# A minibinder against the centipede toxin Er6a

The binder covered a surface of U-scoloptoxin(16)-Er6a, from Ethmostigmus rubripes, made up of the N-terminal strand, the face of the neighbouring strands and a loop rich in small hydrophobic residues. Every structure and verdict on binding here was computed, not measured.

Target sequence: WLSIGKIAIKDGKCDPKNGNLYAIGEKWYNDEDCFEITCIQGDKGSVAQQVASCPVHAVKPGCELVFPGGTYPKCCPYYECPNS

Starting binder: GEILLEKTYDYEDFTIYVLYERDDEGLYLLIEGQDKEGNILFIIANRAPEEGLDLELFYKMGKKTLLIHLKEIVSEEEAEKIAEEIFKDIEAQ

Modelled complex:
Amino acid sequence: WLSIGKIAIKDGKCDPKNGNLYAIGEKWYNDEDCFEITCIQGDKGSVAQQVASCPVHAVKPGCELVFPGGTYPKCCPYYECPNS
Amino acid sequence: GEILLEKTYDYEDFTIYVLYERDDEGLYLLIEGQDKEGNILFIIANRAPEEGLDLELFYKMGKKTLLIHLKEIVSEEEAEKIAEEIFKDIEAQ
């Protein structure tokens, strides 16, 4: 999933209300949902948030879905196959 | 392609347009929020192969993505209610 949307602005920076402010180009992470979020240029001097999530792919028969944990993209679920 | 769902949800201060379709490349889901003046509040999109796709995970990740953007324009409680309503219709296809 890929998305762009409005975000609160404070002092010309993205304010995700997590205790930090992020300039355009800076990133923060939601490890619970495995998101990478980037502060980007918005309309007319504003900012926006670009949210990237893990891809969801077709599974191979006989493979197991693994949730490895960590920070994006390491936390992305992947399929582990016995013959790979 | 085949349109699985095309619906506009009208809320007090904004609208959400949903297009869910199937074509020869797989599934495509677009969710776009606009204020009443037509300014874009968020755009969410994904394209995935249909064959072997974990649909439950696909919908779960999409709902979480919608929630992140809704929380910027309404309360968390209302965001959860809207995301659940929209994905109930999407998942029914």

At the start, the binder's fourth strand paired with the target backbone at L2, I4 and K6. The following loop made a backbone hydrogen bond with target V59, and the first helix lay across target W1, F35 and V56. Each trial altered the best design so far, called the parent.

## Trial 1

With L to W at position 41 and G to H at position 52, the design ranked about level with the parent. Both binder residues kept their backbone hydrogen bonds. The tryptophan, on the pairing strand, also leaned on target K6, and the loop histidine met target A58 and V59. The extra contact brought no evident benefit, and neither change was kept.

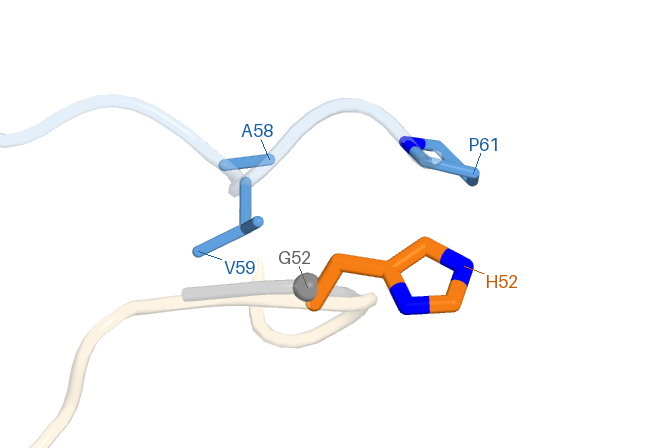
G to H at position 52 near target A58, V59 and P61, with the old side chain gray, the new one orange and target residues blue. Throughout, dashed lines are the polar contacts of just the one model drawn; the text goes by what most predictions agree on, which may be fewer bonds.

## Trial 2

Changing D to N at position 54 and I to H at position 68 was predicted to improve binding. In the binder's loop, D54 had only grazed the target, whereas N54 rested on target V59 and hydrogen-bonded to Y79. In the helix, I68 had covered target F35, I37 and V51; H68 kept F35 and hydrogen-bonded to target Q49. A neutral amide may sit more easily beside a valine, and histidine can offer both a ring face and a polar edge, but neither change was tested alone. Both were carried forward.

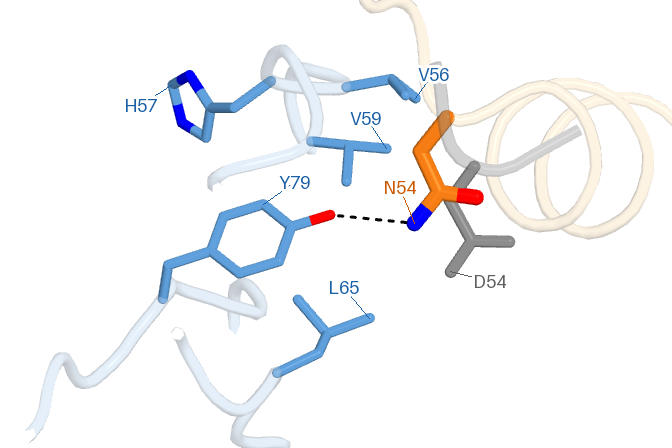
D to N at position 54, with target V56, H57, V59, L65 and Y79.

## Trial 3

N to V at position 46 and E to K at position 80 left predicted binding essentially unchanged. On the pairing strand, valine lay against target W1 as asparagine had, and binder M61 also reached that ring. Position 80, in the binder's second helix, had no lasting target contact with either charge. The parent stayed.

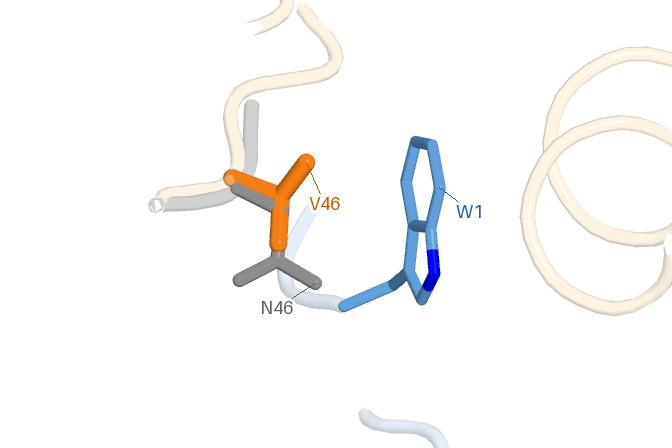
N to V at position 46, beside target W1.

## Trial 4

A design with N to W at position 54 and K to L at position 64 was about as likely to bind as the parent, by the model. The tryptophan spread over target V59 and L65 but gave up the hydrogen bond to Y79. The leucine, in the first helix, still touched target D33 but could not form lysine's salt bridge. Added nonpolar contact may have offset the polar losses. Neither change was retained.

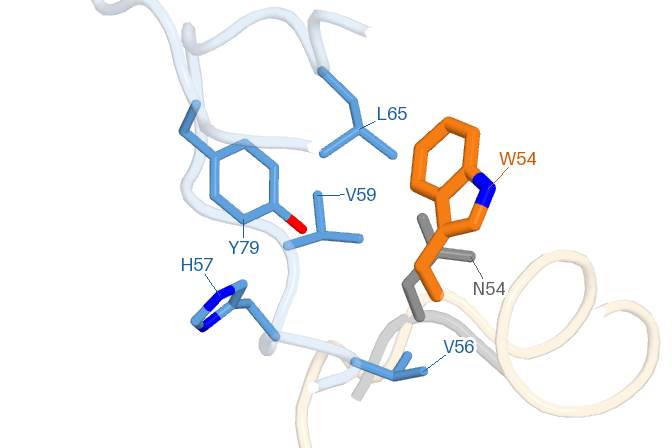
N to W at position 54, with target V56, H57, V59, L65 and Y79.

## Trial 5

On its own, N to V at position 46 ranked about the same as the parent. Either side chain met target W1, so a more hydrophobic partner for that ring was apparently not enough. Binder L57 reached target P77 and binder M61 reached W1, while the salt bridge to target D33 disappeared. The change was set aside.

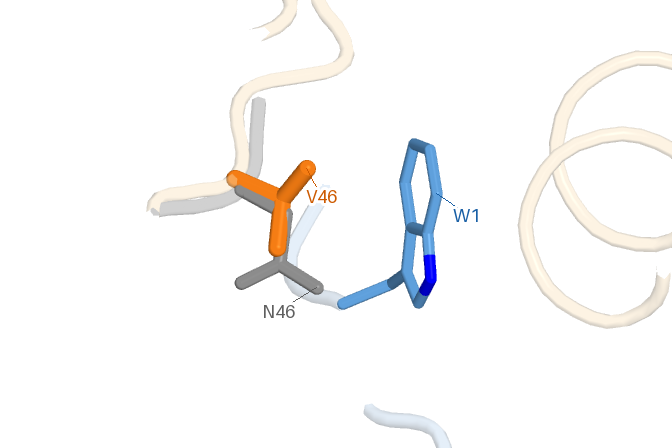
N to V at position 46, next to target W1.

## Trial 6

G to V at position 62 gave a design expected to be a stronger binder. Direct contact did not explain this: the glycine, in the first helix, had brushed target W1, and the valine had no consistent target partner. Nearby, binder L57 gained target L65, and binder M61 gained target C54 and V56. Meanwhile, binder L29 and I44 left target W1, and binder A45 lost its backbone bond to target L2. Replacing a flexible glycine may have steadied the helix or shifted its seating. This design became the parent.

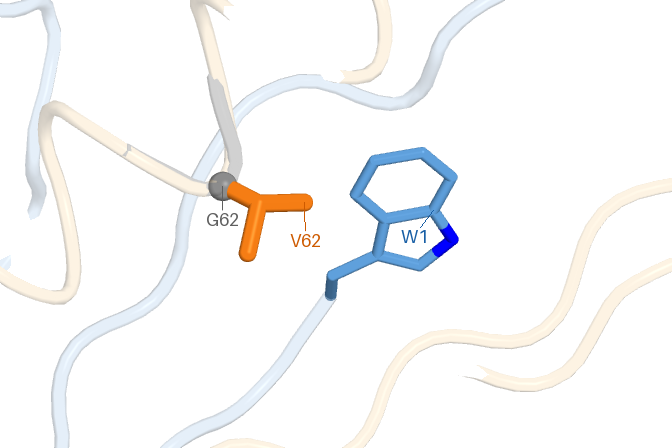
G to V at position 62, with target W1.

## Trial 7

The ranking hardly moved with D to E at position 24 and E to K at position 80. Neither binder site, one in a loop and one in the second helix, engaged the target before or after. The hydrogen bond from binder N54 to target Y79, which came and went between models, reappeared. Both changes were dropped.

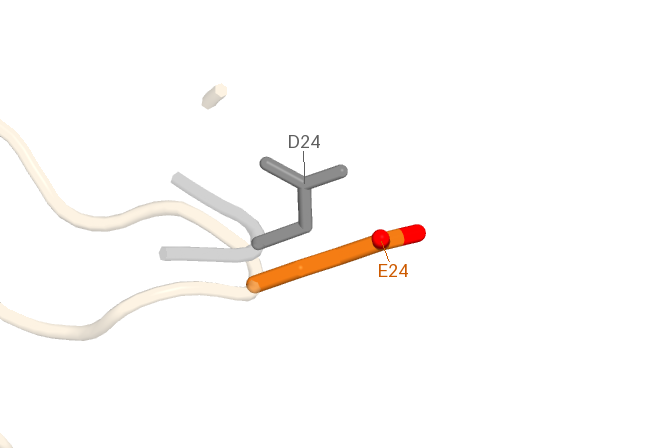
D to E at position 24, with no target residue close enough to draw.

## Trial 8

N to D at position 54 and H to K at position 68 were predicted to neither improve nor impair binding. The aspartate traded target V59 for packing and a hydrogen bond with Y79. The lysine kept the bond to target Q49 while lying across F35, I37 and V51. Like histidine, it combines nonpolar surface with a hydrogen-bond donor, which may suit this mixed patch, though the two changes could have masked each other. The parent was retained.

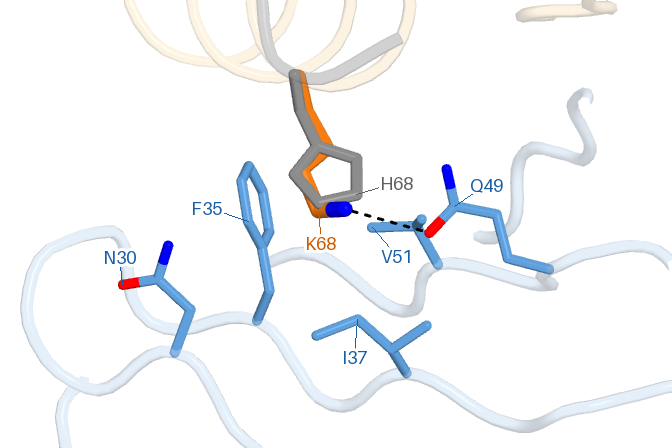
H to K at position 68, with target N30, F35, I37, Q49 and V51.

## Trial 9

Combining L to W at position 41 with E to Q at position 72 gave a design on a par with the parent in rank. The tryptophan again added contact with target K6. In the helix, binder E72 had touched target K6 and I7 and hydrogen-bonded to the A8 backbone, whereas glutamine kept only K6. The effects either cancelled or were both small, and neither change went forward.

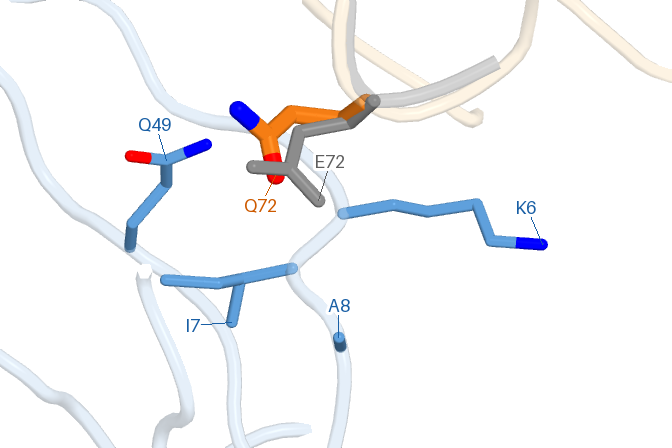
E to Q at position 72, with target K6, I7, A8 and Q49.

## Trial 10

E to Q at position 72 alone was expected to bind about as well as the parent. Target I7 and A8 were again released, while binder M61 and V62 met target W1 and binder N54 bonded to target Y79. The negative charge therefore seemed dispensable, despite the neighbouring target lysine. The parent kept its glutamate.

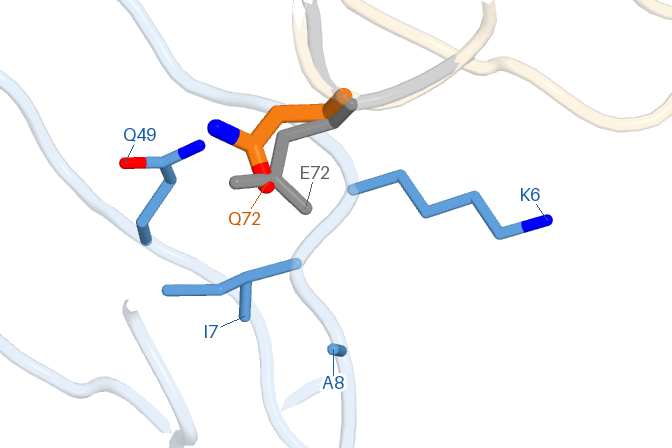
E to Q at position 72, near target K6, I7, A8 and Q49.

## Trial 11

L to W at position 41 and M to P at position 61 made little difference to predicted binding. The tryptophan rested on target K6 as before. Binder M61 had lain against target C54 and V56, but proline only skimmed W1. Target V56 also lost binder L53 and L57 while gaining A48 and F58. Proline usually strains a helix, and this repacking may explain why it was tolerated. Neither change was adopted.

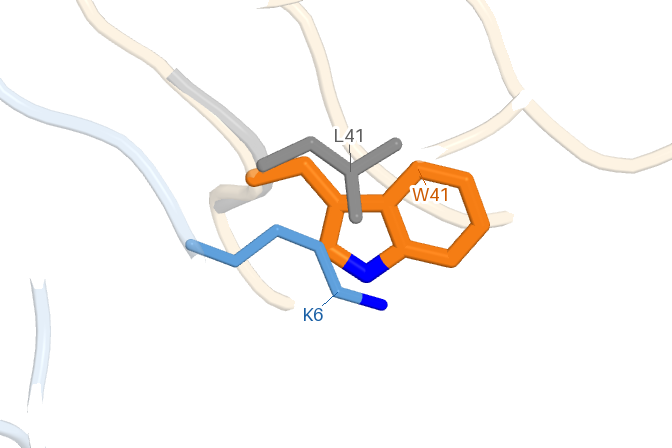
L to W at position 41, beside target K6.

## Trial 12

With G to L at position 52, the design was no more or less likely to bind, by the model. Leucine made the same backbone hydrogen bond to target V59 as glycine and added no packing, suggesting that this loop position worked through its main chain. The parent stood.

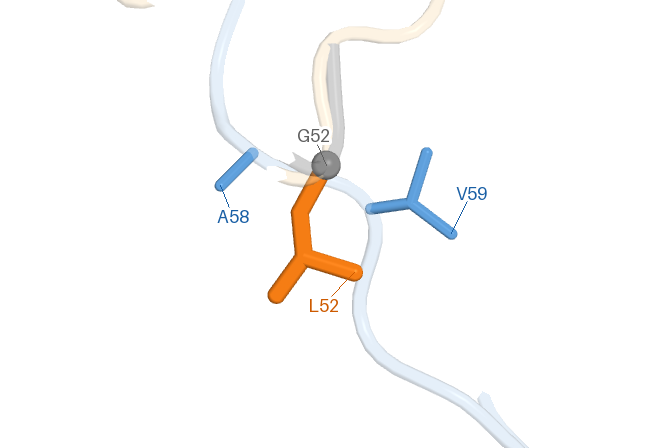
G to L at position 52, with target A58 and V59.

## Trial 13

N to V at position 46 together with P to K at position 49 ranked slightly higher. Binder position 46 stayed against target W1, and loop position 49 had no settled target contact as either residue. Binder F58 moved from target W1 to V56, binder V62 met W1, and the bond from binder N54 to target Y79 returned. Removing proline may have let the loop adjust. However, the valine had been tested alone only on an earlier parent, so the small gain could not be assigned to either change. Both were kept.

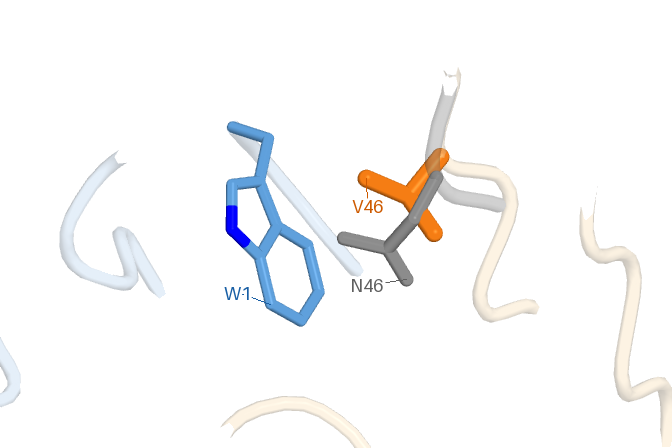
N to V at position 46, with target W1.

## Trial 14

G to V at position 52 and H to L at position 69 left the ranking much as it was. The valine kept the backbone bond and added contact with target A58 and V59. In the helix, binder H69 had hydrogen-bonded to target S3 and touched S3, I4, Q49 and V51; leucine retained only Q49. The contacts did not readily explain why that loss cost so little. The parent remained.

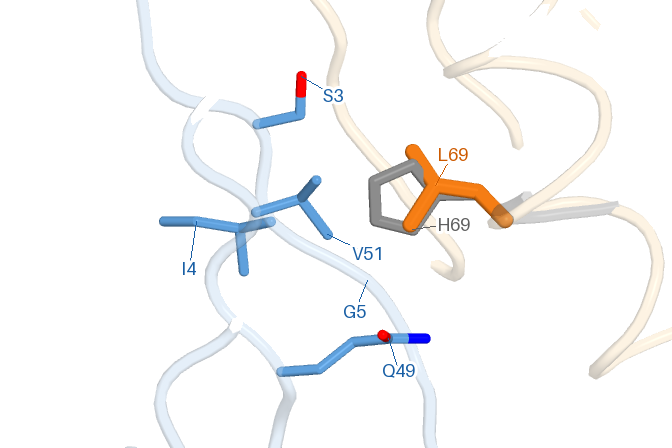
H to L at position 69, with target S3, I4, G5, Q49 and V51.

## The final design and what the target wants

The best design came from trial 13 and ranked far higher than the start. It carried D to N at position 54, I to H at position 68, G to V at position 62, N to V at position 46 and P to K at position 49.

Final binder: GEILLEKTYDYEDFTIYVLYERDDEGLYLLIEGQDKEGNILFIIAVRAKEEGLNLELFYKMVKKTLLHHLKEIVSEEEAEKIAEEIFKDIEAQ

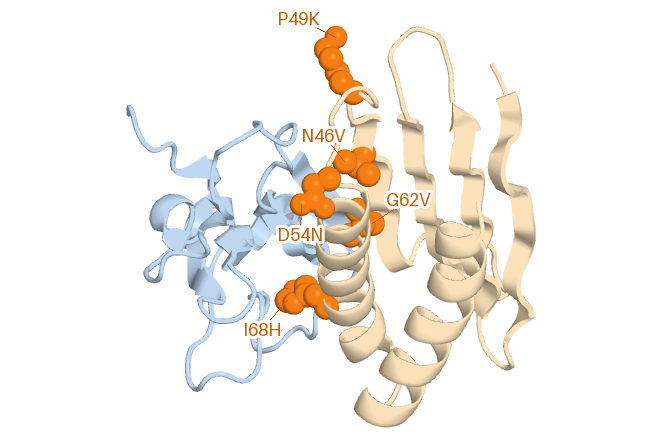
The final complex, with the target pale blue, the binder pale orange and side chains that differ from the start as orange spheres.

The predictions favored a binder anchored by backbone hydrogen bonds from positions 41, 43 and 52 to target K6, I4 and V59. Hydrophobic side chains filled the space between. Binder I44, V46 and V62 met target W1, while binder L53, L57, F58 and M61 covered the patch around target V56. Valine in place of the helix glycine at position 62 was the only change to rank higher on its own.

Elsewhere, the favored design used side chains that could both pack and hydrogen-bond: binder N54 with target Y79, T65 with target S53, H68 with target Q49, H69 with target S3 and E72 with the target A8 backbone. Not all appeared essential, since variants lacking the bonds at 54, 69 or 72 held their rank.

No trial ranked plainly lower, so the predictions chiefly cautioned against unproductive changes. Designs with extra bulk at binder positions 41, 52 or 54, or with swaps at the noncontacting positions 24 and 80, gained nothing. Added contact alone was a poor guide, and the predicted gains came instead with polar groups that found partners and with repacking of the first helix around target W1 and V56.